Researcher: The target is a DUF1496 domain-containing protein from Dickeya, possibly just one domain of it. The site is a patch of strands and adjoining loops, and the binder is an antibody Fv, numbered sequentially along VH and along VL.

Target sequence: MKIRAMVWWILILFPAVTWADYRECNIANGQVISCGPWFQGSAPILQNGEYRKCTIANGRVTFCATWYQGSTVVLKEGAYRECNIANGRVTFCGKWYQGKAVVNTLN

Starting design: VH: QVQLVQSGAEVKKPGASVKVSCKASGYTISRYALSWVRQAPGQGLEWMGWILQLVDDTSYNQKLQGRVTMTTDTSTSTAYMELRSLRSDDTAVYYCARGQPLLPNLLVYWGQGTLVTVSS VL: DIVMTQSPDSLAVSLGERATINCKSSQSLLGSGSGINFLTWYQQKPGQPPKLLIYWASKRQSGVPDRFSGSGSGTDFTLTISSLQAEDVAVYYCQSFHEGPITFGQGTKLEIK

This is the structural model for those sequences.
Amino acid sequence: MKIRAMVWWILILFPAVTWADYRECNIANGQVISCGPWFQGSAPILQNGEYRKCTIANGRVTFCATWYQGSTVVLKEGAYRECNIANGRVTFCGKWYQGKAVVNTLN
Amino acid sequence: QVQLVQSGAEVKKPGASVKVSCKASGYTISRYALSWVRQAPGQGLEWMGWILQLVDDTSYNQKLQGRVTMTTDTSTSTAYMELRSLRSDDTAVYYCARGQPLLPNLLVYWGQGTLVTVSS
Amino acid sequence: DIVMTQSPDSLAVSLGERATINCKSSQSLLGSGSGINFLTWYQQKPGQPPKLLIYWASKRQSGVPDRFSGSGSGTDFTLTISSLQAEDVAVYYCQSFHEGPITFGQGTKLEIK
Repeated sequence: MKIRAMVWWILILFPAVTWADYRECNIANGQVISCGPWFQGSAPILQNGEYRKCTIANGRVTFCATWYQGSTVVLKEGAYRECNIANGRVTFCGKWYQGKAVVNTLN
Repeated sequence: QVQLVQSGAEVKKPGASVKVSCKASGYTISRYALSWVRQAPGQGLEWMGWILQLVDDTSYNQKLQGRVTMTTDTSTSTAYMELRSLRSDDTAVYYCARGQPLLPNLLVYWGQGTLVTVSS
Repeated sequence: DIVMTQSPDSLAVSLGERATINCKSSQSLLGSGSGINFLTWYQQKPGQPPKLLIYWASKRQSGVPDRFSGSGSGTDFTLTISSLQAEDVAVYYCQSFHEGPITFGQGTKLEIK
């Protein structure tokens, strides 16, 4: 009885993690067609509405730097596109993307 | 398991607005694209738009001429589609439908549909 | 926007016979570099919402019977039901999603002859 009540509280201590699982994925016609294992490395990641260069270990963000400047692959209107980022914000997006990208798989 | 339950049928006059609700269970509503699709009686499917709250991506079918607004309320796990300035040709069954993870156009889970009738 | 045109508008097929439904897109749905055709098929039985059948032109969704198959490439696509069953009475829709909004074909009504 007491142990089962503690298991109930232990289940609360393991809430569904809202963190994303980042993987390198192949994208064709703006759509993900396959994904690899958990990503290891650095990539531009959307954090609180702004793109930052973040370090990722085992698919999870561990550290994010300041605002990202450059190009990255962005999900917009249901399709992945290569977009220019200035001061962490999207300024222009091109056509539907073809290639590899770091993707939040929501696993 | 994923379930989408919509609000009941509505009868409206031309010029009015309608707001259809779609209550989601079995998943986190903000993490997956939710489409709205309508079907006039005896007619085909028309995609109205989608909302993916996780990345603030909302896209509407231009043929609706800015008359549609889609929102989500994560605290109640409910999505809303509002269609304004109703016309008689807006009479249809309105569906909410959830896309697959990463493949948002693959509409796997559907609500039961909501009949909206617009008549003078 | 891509226009999706289905043929025929309706057909009647005897139980156990082959049913063939065609879908033509106004632009190629073949993804360069991938070899994937971004064409999807749905089934809608009377009084029900649509059900996903086939994606990427030829891949069956989980739970879809083997008698359903998809084929084609570029702009011309086919849904085939190899041995029609009574429960297959429905309207069938193709869908594209390519550099623009999601678009559906007008539908093909399938009945038992």

How do the two meet?

Modeller: All structures here are models, and the binding outcomes are predicted from them rather than measured. VH CDR-H2 lies against the target's K76, E77 and G78, while CDR-H3 reaches V32, G78 and T105. The VL loops cover target A28, N29, Q31, I33 and W96.

Researcher: What does VL E99D, in CDR-L3, do?

Modeller: It causes a large predicted loss. The glutamate forms a salt bridge with target R81, rests against W96 and hydrogen-bonds to that residue's backbone. Aspartate keeps the charge but is one carbon shorter, so it may lack the reach. The variant has no reliable docked structure in which to check that.

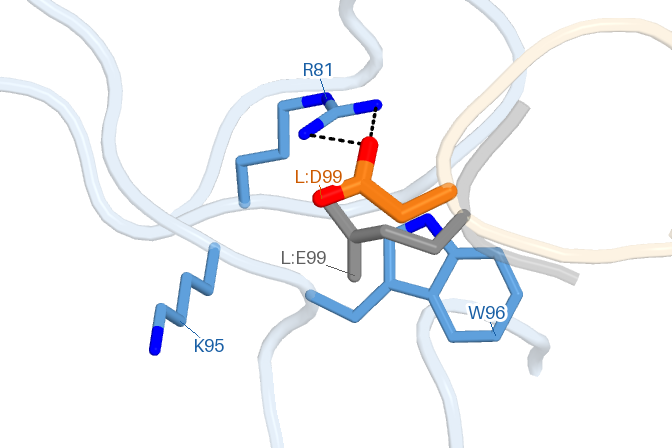
VL E99D is shown near target R81, K95 and W96, with the old side chain gray, the new one orange and target residues blue. Each close-up shows one of several predicted models, with close polar atoms joined by dashes; the discussion ignores those that don't recur across predictions.

Researcher: And VH D57W, in CDR-H2?

Modeller: Predicted binding is much weaker. The aspartate touches target K76 and E77 and hydrogen-bonds to the backbone of E77 and G78. Tryptophan cannot accept those bonds as a carboxylate does, which may matter in this design, though its own placement is uncertain.

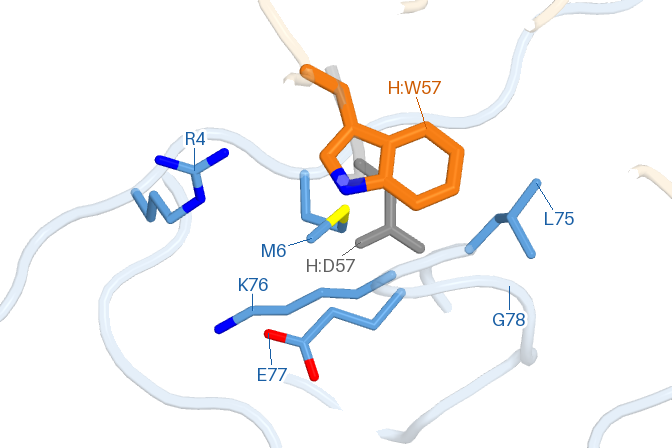
VH D57W is shown with target L75, K76, E77 and G78.

Researcher: What about VL H98Y, in CDR-L3?

Modeller: Predicted binding is essentially unchanged, so the starting design stays. Tyrosine keeps histidine's hydrogen bond to target N29 and also leans against that residue, while VL F97 gains contact with target Q31. Either polar ring seems to serve.

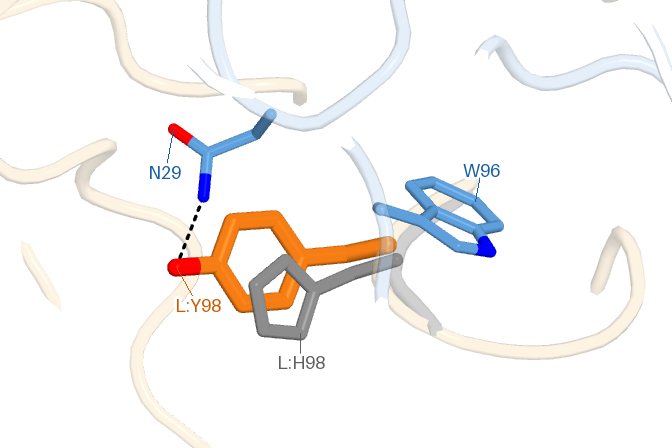
VL H98Y appears beside target N29 and W96.

Researcher: Suppose VL H98Y comes with VH R31Y in CDR-H1 and VH L103R in CDR-H3.

Modeller: Predicted binding is improved, and this becomes the best design so far. VH Y31 keeps arginine's contact with target T18 and adds L106, a good partner for a ring. VH L103 only grazes target Q31 and V32, whereas arginine, a long hydrogen-bond donor, bonds to the V32 backbone. VL Y98 engages N29 as before, although VL E99 loses its bond to W96. Since H98Y alone makes little difference, the VH mutations probably contribute, but their shares are unknown.

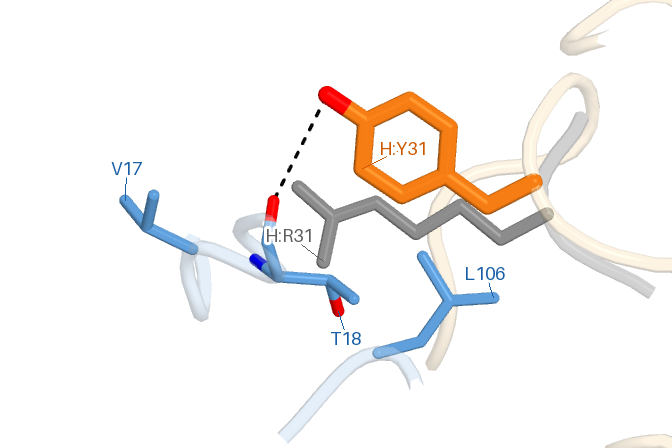
VH R31Y is drawn with target V17, T18 and L106.

Researcher: On that design, how do VH D57N and VH P104H, in CDR-H3, fare?

Modeller: The predicted effect is negative. Asparagine bonds to the target backbone at L75 and E77 instead of E77 and G78. Histidine gives up proline's contact with G78, touching L75 and bonding to the N107 backbone. VH L102 also bonds to N107, and VH Y31 trades target T18 and L106 for W19. The new bonds apparently do not compensate for this rearrangement, and both mutations are dropped.

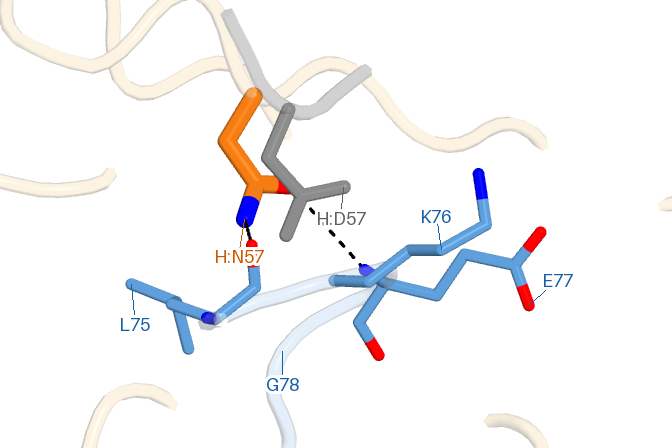
VH D57N is shown among target L75, K76, E77 and G78.

Researcher: What happens with VL Y98S and VL P101V, both in CDR-L3?

Modeller: Predicted binding is sharply reduced, with no dependable arrangement of the complex. Serine lacks the ring that meets target N29. VL P101 has no consistent target contact, but proline restricts the backbone and may hold the loop in shape. Either change could be responsible.

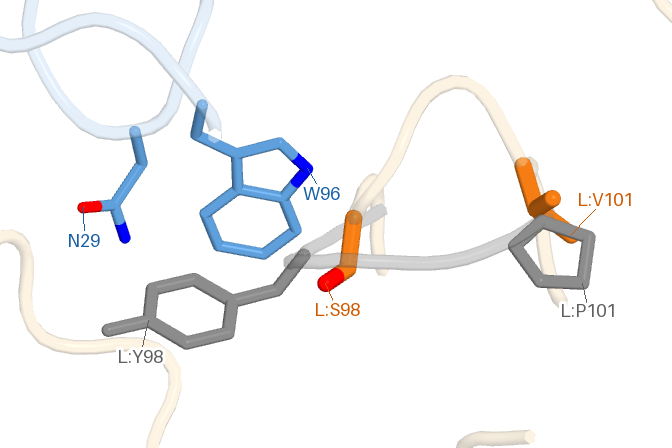
VL Y98S and P101V appear with target N29 and W96.

Researcher: And VH R103Y with VL G31Q, in CDR-L1?

Modeller: The pair is predicted to be very harmful. Tyrosine may not reproduce arginine's bond to the target V32 backbone. The glycine sits just at the edge of target N29, where glutamine could crowd the interface or strain the loop. Both ideas are inferences, since the docking is unresolved.

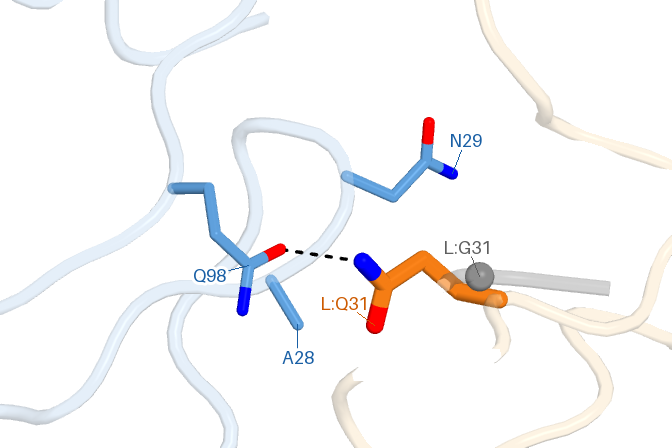
VL G31Q is drawn near target A28, N29 and Q98.

Researcher: Take VH S59V in CDR-H2, VL F38M in CDR-L1 and VL E99D together.

Modeller: They give a large predicted loss and no trustworthy pose. Valine replaces a small polar residue against target E77, and flexible methionine replaces a flat ring covering target A28, N29 and Q31. The shortened VL residue 99 may also reach W96 less well. E99D is predicted to harm the starting design by itself, so this says little about the other two.

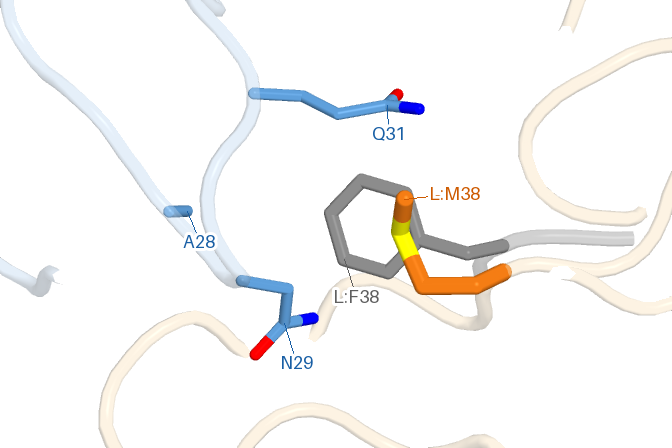
VL F38M is shown beside target A28, N29 and Q31.

Researcher: What about VH P104D with VL F97Y and VL Y98N, both in CDR-L3?

Modeller: Predicted binding is far weaker, and the Fv cannot be placed with confidence. Aspartate puts a charge where proline rests on target G78. VL F97 lies against target Q31, G78 and W96, with a backbone hydrogen bond to Q31, and may have no room for a hydroxyl. Asparagine also removes the ring beside N29. These effects cannot be separated.

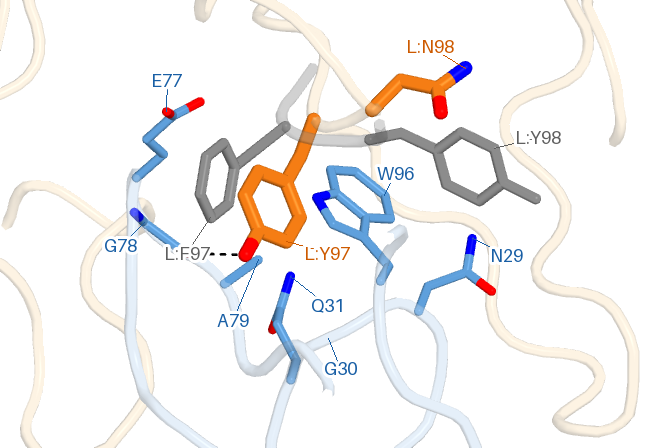
VL F97Y and Y98N appear with target N29, Q31, G78 and W96.

Researcher: And VH D57N paired with VL Y98S?

Modeller: The predicted effect is strongly negative, leaving the binding geometry unclear. One mutation alters the group bonded to the target's E77 and G78 backbone, and the other strips the ring from beside N29. Each also appears in an earlier losing variant, but never alone.

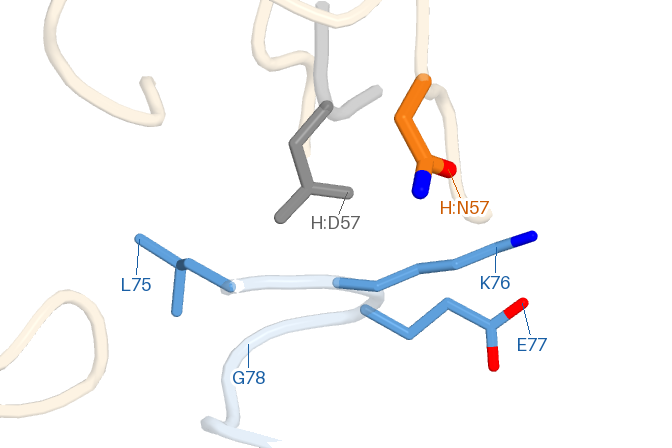
VH D57N is drawn against target K76, E77 and G78.

Researcher: What does VH V55Y, in CDR-H2, do?

Modeller: It is predicted to be harmless, with no clear gain, so it is not adopted here. Valine and tyrosine both touch target L46 and L75. This hydrophobic patch seems to accept the larger ring without offering it new partners.

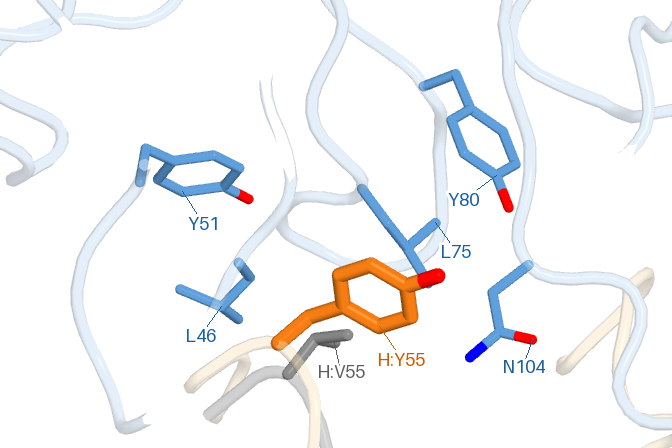
VH V55Y is shown with target L46, Y51, L75 and Y80.

Researcher: How about VL F38Y and VL F97R?

Modeller: Predicted binding is greatly reduced, and no convincing complex emerges. Both phenylalanines touch target Q31, with VL F38 also covering A28 and N29, and VL F97 covering G78 and W96. Adding a hydroxyl to one and replacing the other with a charged chain may make these close contacts costly to bury.

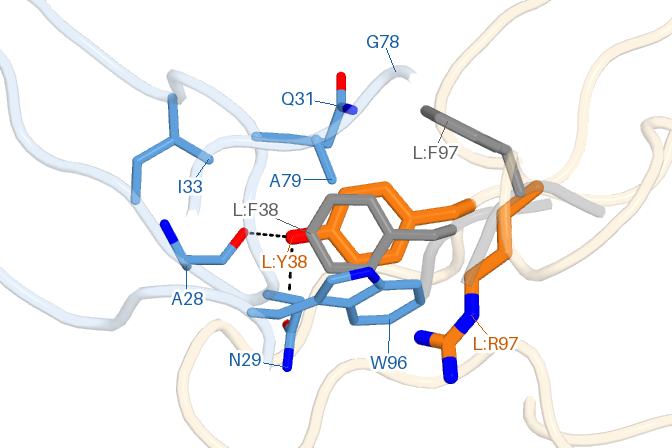
VL F38Y and F97R appear with target A28, N29, Q31, G78 and W96.

Researcher: And VH S59R, VH L102W in CDR-H3 and VL S32G in CDR-L1?

Modeller: A large predicted loss follows, without a pose firm enough to interpret. Arginine might pair with target E77, but it is much bulkier than the serine there. Tryptophan may overfill leucine's place against target V32 and T105. VL S32 only brushes target N29 and Q98, though glycine could loosen its loop.

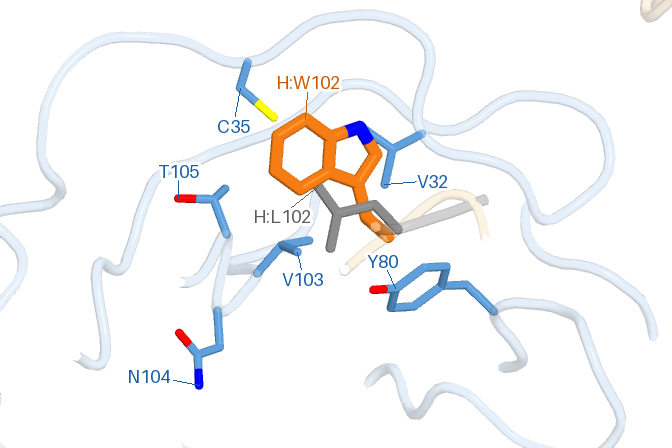
VH L102W is drawn among target V32, V103, N104 and T105.

Researcher: What does VH D57W do on the best design so far?

Modeller: Predicted binding is weaker. The ring lies along target K76, E77 and G78, and VH L52 gains contact with target L75. However, aspartate's bonds to the E77 and G78 backbone disappear with no new bond replacing them, which may outweigh the added contact.

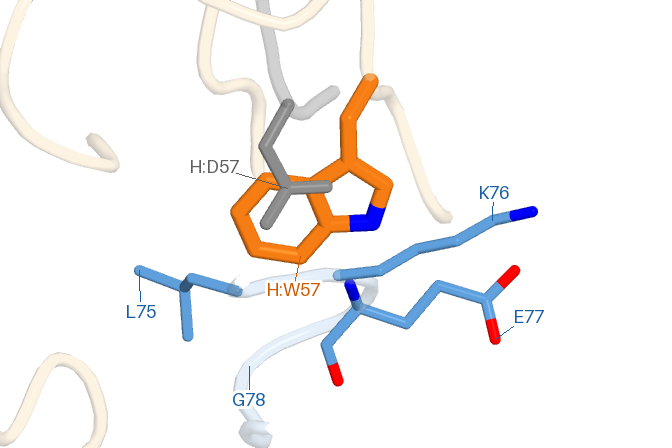
VH D57W is shown beside target L75, K76, E77 and G78.

Researcher: What about VH L54Y and VH V55Y in CDR-H2, with VL I36Y in CDR-L1?

Modeller: There is a predicted gain, and all three are carried forward. VH residue 54 moves from target L106 to L46, where tyrosine both makes contact and hydrogen-bonds to the backbone. VH Y55 stays against L46 and L75, and VH L52 meets L75. VL Y36 keeps isoleucine's contact with target I33 and adds A28. VL S34 now bonds to target N29, while VL Y98 no longer does. V55Y alone is neutral, so the other two are likelier contributors, though the three may cooperate.

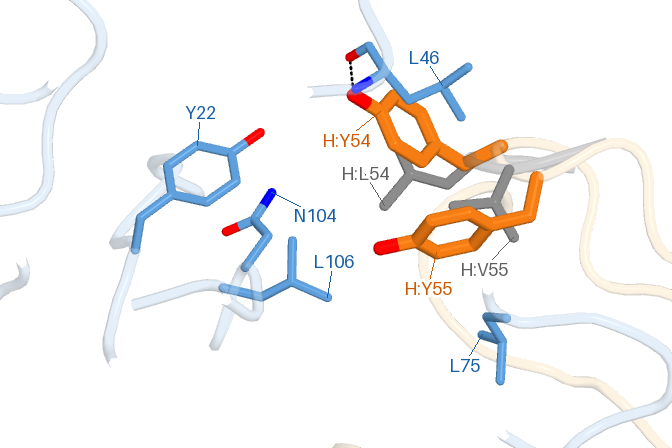
VH L54Y and V55Y appear with target Y22, L46, L75 and L106.

Researcher: And VH D57W on this design?

Modeller: Here it is predicted to be helpful, giving a new best design so far. Tryptophan again loses aspartate's backbone bonds and covers target K76, E77 and G78, but now it hydrogen-bonds to the L75 backbone. VH P101 also gains contact with target L106. The nearby tyrosines at VH 54 and 55 may position the loop so that the indole can donate this bond. The same mutation thus has opposite predicted effects on different backgrounds.

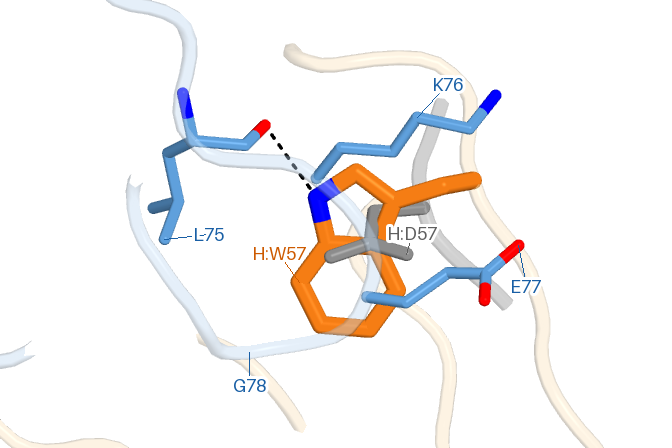
VH D57W is drawn with target L75, K76, E77 and G78.

Researcher: What do VH L52N, in CDR-H2, and VH P101L, in CDR-H3, do?

Modeller: Predicted binding is stronger, and both are kept. Leucine extends proline's contact with target L106 to T105, plausibly because its branched side chain reaches farther. VH P104 also gains contact with target L75. VH residue 52 only skims L75 as either leucine or asparagine, so the contacts reveal no role for that change, and neither mutation is isolated.

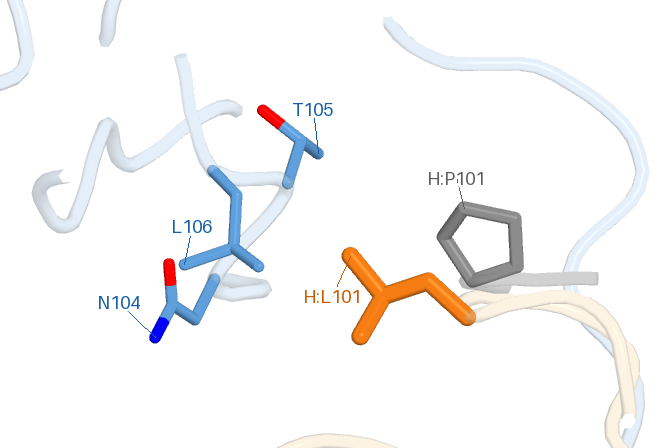
VH P101L is shown beside target N104, T105 and L106.

Researcher: Which design is best overall?

Modeller: That last variant, with a confidently modeled interface and much stronger predicted binding than the start. It carries VH R31Y, L52N, L54Y, V55Y, D57W, P101L and L103R, plus VL I36Y and H98Y.

Final design: VH: QVQLVQSGAEVKKPGASVKVSCKASGYTISYYALSWVRQAPGQGLEWMGWINQYYDWTSYNQKLQGRVTMTTDTSTSTAYMELRSLRSDDTAVYYCARGQLLRPNLLVYWGQGTLVTVSS VL: DIVMTQSPDSLAVSLGERATINCKSSQSLLGSGSGYNFLTWYQQKPGQPPKLLIYWASKRQSGVPDRFSGSGSGTDFTLTISSLQAEDVAVYYCQSFYEGPITFGQGTKLEIK

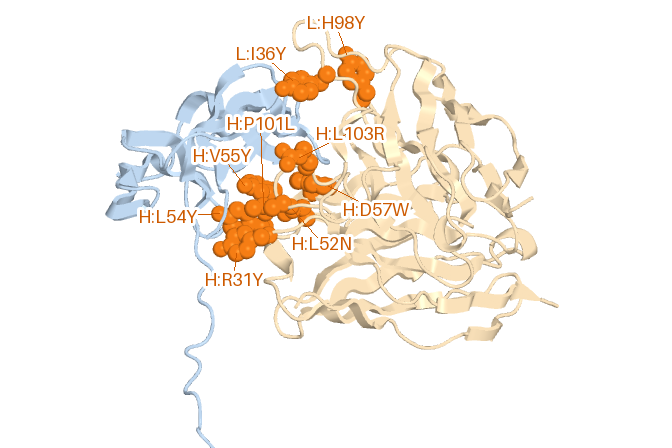
The whole final complex shows the target in pale blue, the binder in pale orange and the side chains that differ from the start as orange spheres.

Researcher: What does this target want from a binder?

Modeller: The predictions favor rings and leucines on its hydrophobic patches, combined with hydrogen bonds to its exposed backbone. VH Y54 and Y55 cover target L46 and L75, while VH W50 and W57 line the stretch from L75 to G78. Tryptophan at VH 57 is favored only in the design with the added tyrosines, and aspartate does better in the earlier ones. VH Y31, Y32, L101 and L102 gather around target T105 and L106, and VH R103 donates a bond to the V32 backbone.

On the VL side, the predictions favor aromatic residues at 36, 38, 56, 97 and 98 against target A28, N29, Q31, I33 and W96, with glutamate's full length at VL 99. They argue against shortening that glutamate. With less certainty, because the mutations come in groups, they also argue against small polar residues at VL 98, replacing VL F38, VL F97 or VH P104, and enlarging VH S59 or L102.